User: Which surface does this nanobody cover on its target, a putative DNA repair protein from Escherichia coli?
Target: MNRTEVHPREVIKRALYHNAAAVVLAHNHPSGEVTPSKADRLITERLVQALGLVDIRVPDHLIVGGSQVFSFAEHGLL
Starting nanobody: DVQLVESGGGLVQPGGSLRLSCAASGFTTEIFLFGWFRQAPGKEREFIGAIIVEDGSIYYAVSEKGRFTISRDNSKNTLYLQMNSLRPEDTAVYYCAAGTIPDDEDGGRNTDIYWGQGTLVTVSS

A model of the two together, with the target as the first chain:
Amino acid sequence: MNRTEVHPREVIKRALYHNAAAVVLAHNHPSGEVTPSKADRLITERLVQALGLVDIRVPDHLIVGGSQVFSFAEHGLL
Amino acid sequence: DVQLVESGGGLVQPGGSLRLSCAASGFTTEIFLFGWFRQAPGKEREFIGAIIVEDGSIYYAVSEKGRFTISRDNSKNTLYLQMNSLRPEDTAVYYCAAGTIPDDEDGGRNTDIYWGQGTLVTVSS
Repeated sequence: MNRTEVHPREVIKRALYHNAAAVVLAHNHPSGEVTPSKADRLITERLVQALGLVDIRVPDHLIVGGSQVFSFAEHGLL
Repeated sequence: DVQLVESGGGLVQPGGSLRLSCAASGFTTEIFLFGWFRQAPGKEREFIGAIIVEDGSIYYAVSEKGRFTISRDNSKNTLYLQMNSLRPEDTAVYYCAAGTIPDDEDGGRNTDIYWGQGTLVTVSS
């Protein structure tokens, strides 16, 4: 499922509710294309900033398309 | 224009109390997260706690031991930090921060994080 527009507020609320020290972001591209869009990179940057406000780290963001996975961290984007 | 202004810092003796205020102004988008941080000289910034403005839920850093209480005045868009039983190691510059984190199709575009300039708290005999 495509979760890029998933709801930054809900990610933050859930991380705070569970007292998380870190969050790995993940979302699905139904097309199978795992290259991040400009929107994916922007939301990732903004989520890192927002979660940093409450001292929660984002070590990676994964895009899943079928059997393929793109890691922001492996590509130097995080 | 958006501003966060901290006030209430000063010199206090160990065991004393202070109440810090953070007045938010100029926001055209509703604040979602409103919180307190501190930074002692030569140390990393330390999260104290934050409030989710939408529902009033308050979350404190895991290391926080219950001496500090966060509250907000809904009518004045002002965040407070009540600090009790102060110790010399609480000496730091205290910052408030606010996030406008929309949860819509433009969510990523309108997310902004704002910081105040800080207010100094010195705990010393």

Advisor: It covers a mostly helical face, where the target's hydrophobic Ile12, Leu16, Ala50, Leu53 and Val54 lie alongside its basic Arg9, Lys13 and Arg46. Numbering is sequential along each chain and follows no antibody scheme. All structures and outcomes here are computed, and none has experimental support.

User: The first trial makes two replacements in CDR3, I101R/T111W. How does it fare?

Advisor: It comes out behind the start in the prediction. Originally, binder Ile101 rests against target Pro8, Ile12 and Ala50, and binder Thr111 against target Arg46. Arginine may suit that nonpolar patch poorly, but the variant has no reliable pose to confirm this.

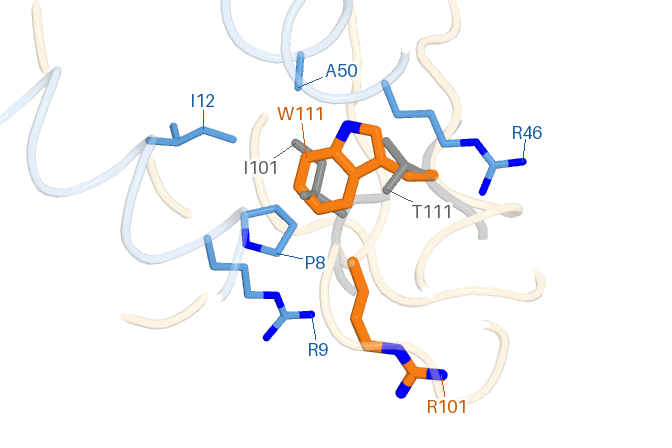
I101R/T111W overlaid on the earlier pose near target Pro8, Ile12 and Arg46, with old side chains gray, new ones orange and target residues blue. Only one of the repeated predictions is pictured each time, with dashes for its possible hydrogen bonds; some don't hold up in repeat predictions, and the text doesn't count them.

User: What about I101D/T111W?

Advisor: It finishes about level with the start, which is retained. The pose shifts: binder Asp101 forms a salt bridge with target Arg9, while binder Trp111 covers target Ile12 and Ala50. These contacts may offset the lost isoleucine packing. Only position 101 differs from the previous trial, suggesting that acid suits Arg9's neighborhood better than base.

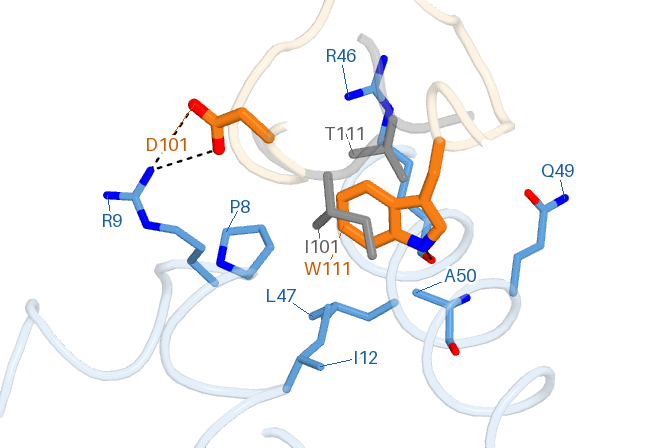
I101D/T111W beside target Arg9, Ile12 and Ala50.

User: And Y59V/R109P?

Advisor: The calculation disfavors it, leaving its placement uncertain. Valine may fall short of target Leu16, which CDR2's Tyr59 touches. Proline could also disturb the backbone hydrogen bond between binder Arg109 and target Arg46.

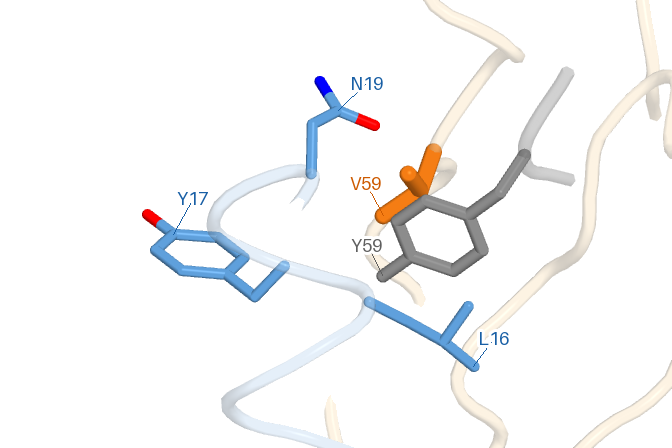
Y59V near target Leu16 and Tyr17.

User: How does P102S/D103N/N110H do?

Advisor: It comes out behind, with no dependable pose. Of these CDR3 residues, only Asp103 has substantial starting contacts, hydrogen bonding to target His7 and leaning on Arg9. Removing its charge near target Glu10 looks helpful, so the contacts offer no clear explanation.

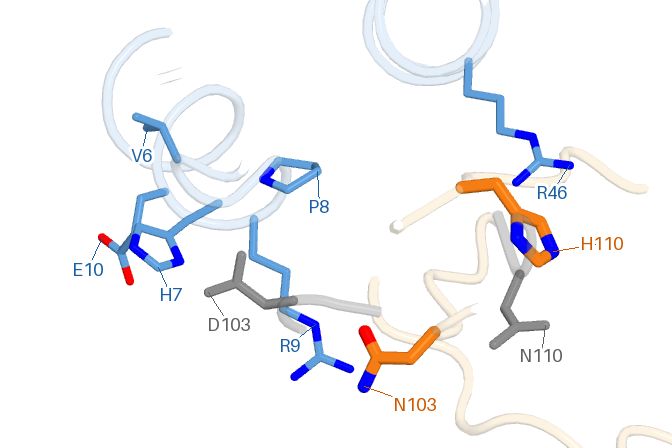
D103N and N110H superposed on the earlier pose, near target His7, Arg9 and Glu10.

User: What happens with D103Y/T111D?

Advisor: This pair is disfavored too. Tyrosine might sacrifice the hydrogen bond to target His7, outweighing any attraction between the new aspartate and target Arg46, but the new contacts cannot be established.

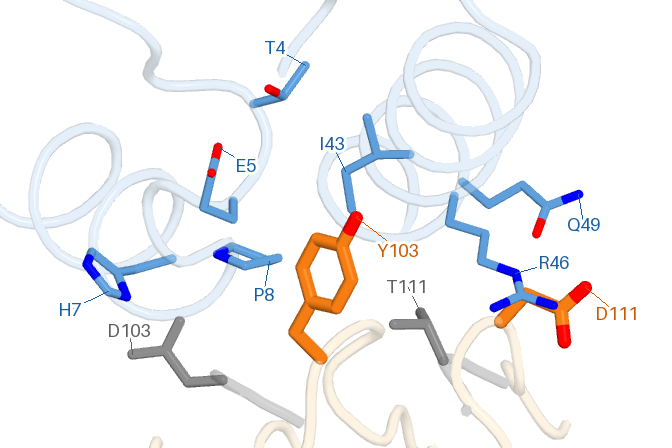
D103Y/T111D overlaid on the earlier pose, near target His7 and Arg46.

User: And F32L/G108R?

Advisor: It falls behind the start. CDR1's Phe32 lies against target Arg9, Ile12 and Lys13, while binder Gly108 grazes target Arg46. Reduced packing or added positive charge could be responsible; without a settled pose, neither can be singled out.

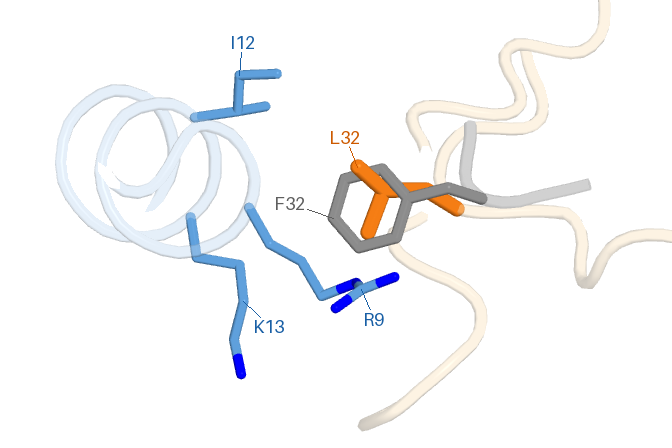
F32L beside target Arg9, Ile12 and Lys13.

User: What does L33F/A97I do?

Advisor: The prediction puts it behind. Binder Leu33 and Ala97 both already meet target Leu53, so larger side chains may crowd it, although the variant's position is unresolved.

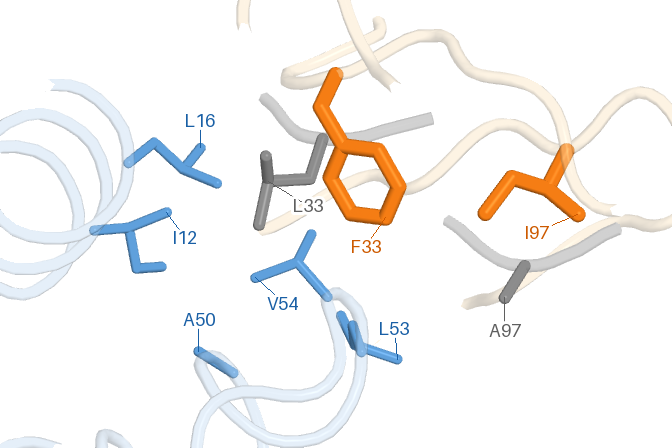
L33F/A97I near target Leu53 and Val54.

User: And L33F/D103E/I113V?

Advisor: It is also disfavored and cannot be placed reliably. Besides repeating the bulky phenylalanine, it lengthens the acid facing target His7 and trims binder Ile113, which covers target Gln49, Ala50 and Leu53. Any of these could spoil the fit.

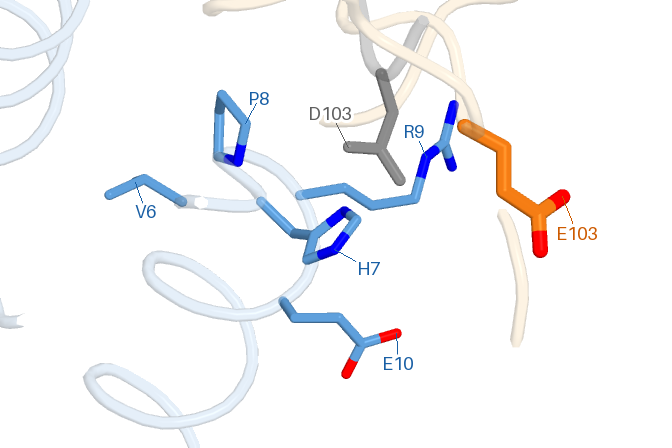
D103E near target His7, Arg9 and Glu10.

User: How about T29F/G99I/R109E?

Advisor: It comes out far ahead in the prediction and becomes the best design so far. Where CDR3's Gly99 only skims target Leu53, isoleucine packs against both Ala50 and Leu53, plausibly filling a hydrophobic gap. Binder Glu109 gives up the backbone hydrogen bond to target Arg46, but its charge may suit this basic surface. Binder Phe29 makes no lasting contact. The three contributions are not separated.

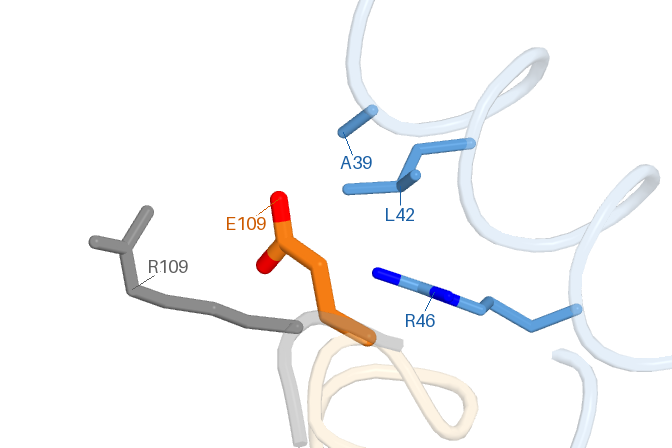
R109E near target Ala39, Leu42 and Arg46.

User: On that design, what does E54D/E105P do?

Advisor: The prediction is essentially unchanged, so neither replacement is kept. The shorter acid at CDR2 position 54 preserves the salt bridge to target Lys13, and binder position 105 has little contact to lose.

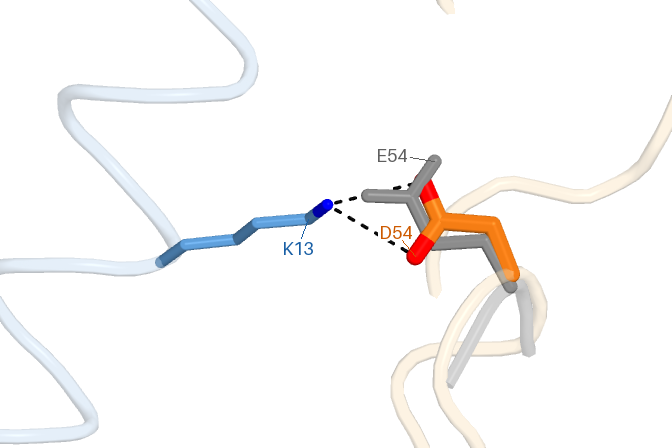
E54D beside target Lys13.

User: And F32Q/Y59I?

Advisor: The calculation strongly disfavors it and finds no convincing pose. The binder loses one ring from target Arg9, Ile12 and Lys13, and another from target Leu16 and Tyr17. Polar glutamine and smaller isoleucine probably cover these surfaces less well.

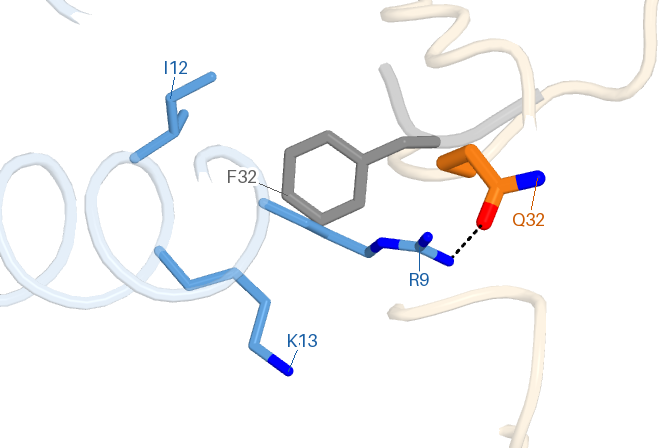
F32Q near target Arg9, Ile12 and Lys13.

User: What about G108R/T111V?

Advisor: This pair is favored, and both replacements join the best design so far. Binder Thr111 by now only brushes target Arg46, whereas valine, with a methyl in place of the hydroxyl, nestles against Pro8 and Arg46. Binder Glu109 gains a hydrogen bond to target Arg9's backbone, and binder Ile113 regains target Ala50. The new Arg108 has no steady partner, so valine seems the likelier contributor, though it is not tested alone.

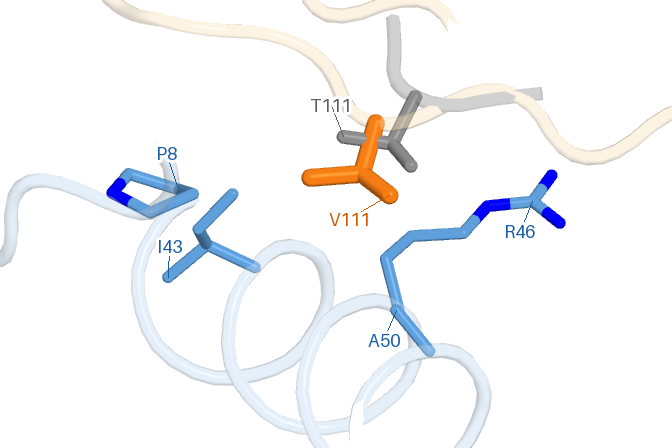
T111V beside target Pro8 and Arg46.

User: How does F32L/I113G fare?

Advisor: It comes out far behind. Leucine keeps the phenylalanine's target partners, but glycine removes nearly all of position 113's packing against target Gln49, Ala50 and Leu53. Binder Val111 also loses target Arg46. The missing isoleucine is the more plausible cause.

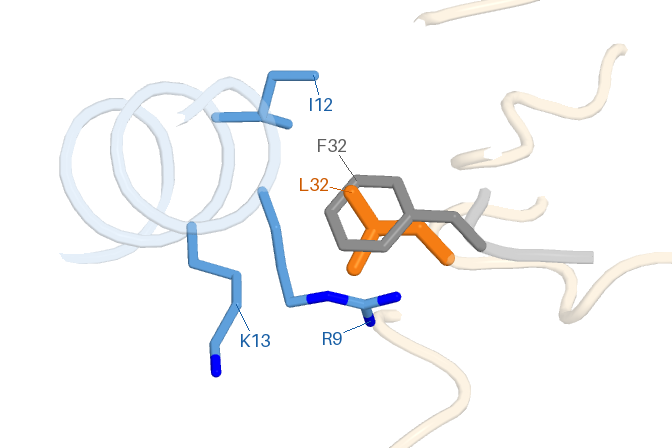
F32L with target Arg9, Ile12 and Lys13.

User: And E109D/V111A?

Advisor: It is heavily disfavored. Binder Glu109 lies along target His7, Pro8 and Arg9, whereas aspartate holds no contact. Alanine likewise loses valine's packing against target Pro8 and Arg46. Both replacements conserve chemistry while shortening the side chain, suggesting that reach matters.

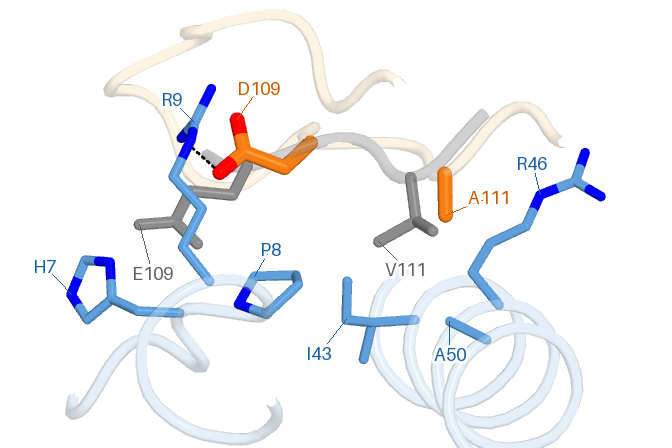
E109D/V111A near target His7, Pro8, Arg9 and Arg46.

User: What happens with F32K/L33W/E109I?

Advisor: It lands far behind in the prediction, without a trustworthy pose. Lysine brings positive charge toward target Arg9 and Lys13, tryptophan may be too bulky near target Ile12 and Leu16, and isoleucine cannot reproduce glutamate's hydrogen bond. All are possible causes.

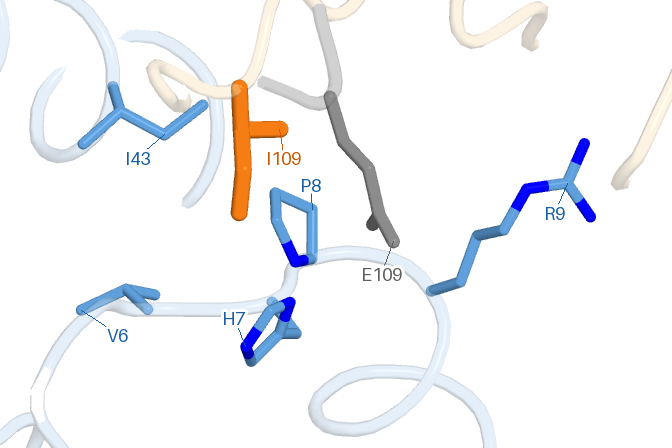
E109I superposed on the earlier pose, near target His7, Pro8 and Arg9.

User: And F32N/E109Y?

Advisor: The calculation disfavors it by a wide margin. Binder Asn32 retains target Arg9 but loses Ile12 and Lys13. Binder Tyr109 covers the same residues as glutamate, without the hydrogen bond. Target Arg9 also switches its salt bridge from binder Glu54 to Asp103, which apparently does not compensate.

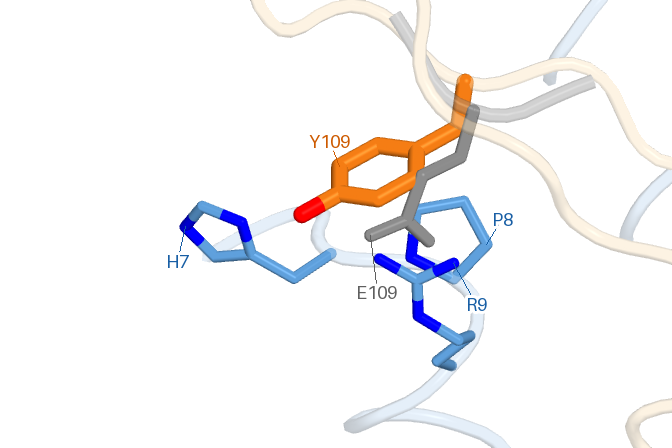
E109Y beside target His7, Pro8 and Arg9.

User: What about F32L/E54D?

Advisor: It comes out ahead, becoming the best design so far. Binder Leu32 still contacts target Arg9, Ile12 and Lys13, and binder Asp54 keeps salt bridges to both basic residues. The binder's Asp55 now pairs with target Lys13, and its Val111 reaches target Leu47, although its Ile101 loses a backbone hydrogen bond to target Arg9. Smaller side chains may let the surfaces settle together. Neither replacement brings a gain in its earlier combinations, so context seems to matter.

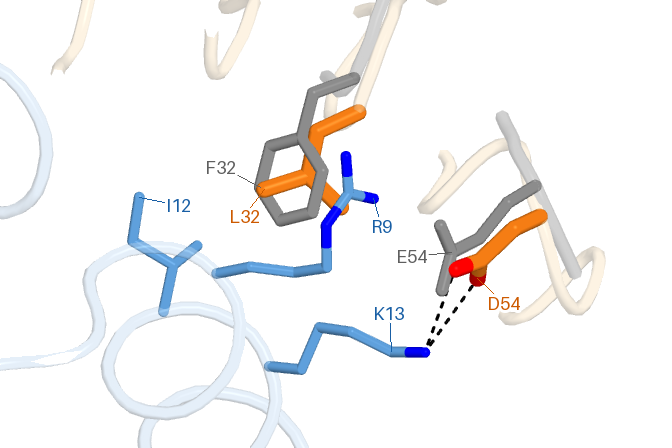
F32L/E54D beside target Arg9, Ile12 and Lys13.

User: And I52E/V111E?

Advisor: This trial comes out far behind. Binder Ile52 rests against target Lys13 and Leu16, but glutamate scarcely reaches Lys13. Binder Glu111 loses valine's contacts with target Pro8, Arg46 and Leu47, and the pose shifts. Acids appear to be poor substitutes for this nonpolar packing, even beside basic residues.

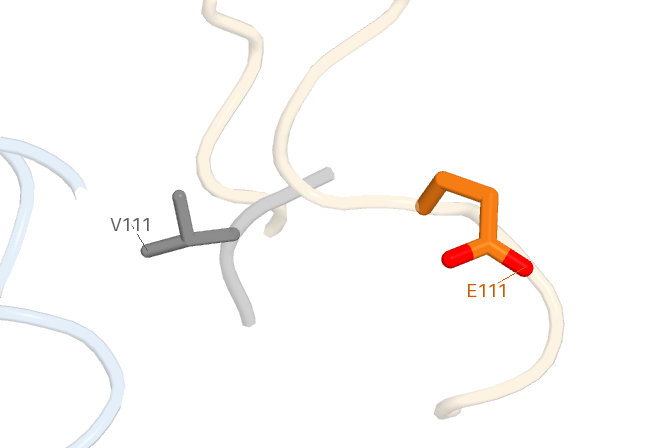
V111E with the old binder overlaid on the new pose and no target residue near enough to draw.

User: Which design is best overall, and what does this target want from a binder?

Advisor: The best carries T29F/F32L/E54D/G99I/G108R/R109E/T111V and comes out far ahead of the start, with a confidently predicted interface.
Its sequence: DVQLVESGGGLVQPGGSLRLSCAASGFTFEILLFGWFRQAPGKEREFIGAIIVDDGSIYYAVSEKGRFTISRDNSKNTLYLQMNSLRPEDTAVYYCAAITIPDDEDGRENVDIYWGQGTLVTVSS

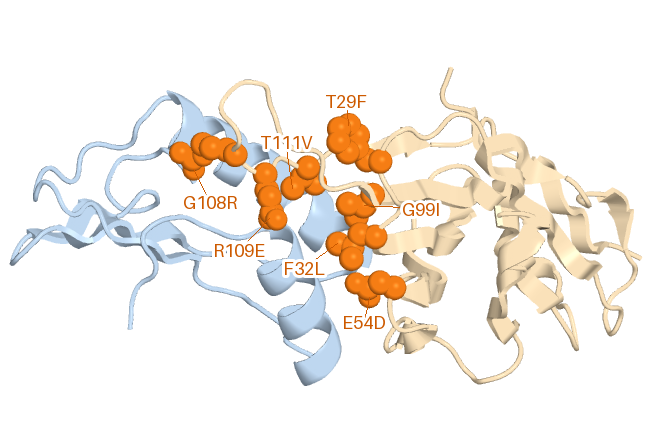
The whole final complex, with the target pale blue, the binder pale orange and side chains differing from the start as orange spheres.

The predictions favor a hydrophobic center. Binder Ile99 and Ile113, with framework Phe37, Phe47 and Trp115, cover the patch formed by target Ala50, Leu53 and Val54. Binder Val111 fits against target Pro8, Arg46 and Leu47. Leucine or phenylalanine at binder position 32, together with Ile52 and Tyr59, covers the target helix from Arg9 to Tyr17.

Around that center, they favor complementary charge: binder Asp54 and Asp55 at the target's Arg9 and Lys13 patch, binder Asp112 at target Arg46, and binder Arg108 at target Asp40. Glutamate at binder position 109 has the reach to meet target Pro8.

They disfavor designs with polar or basic residues at binder position 32, extra bulk at 33, acids at 52 or 111, or side chains shorter than Glu109, Val111 or Ile113. Each of these warnings rests on combined replacements, so blame for any single position remains an inference.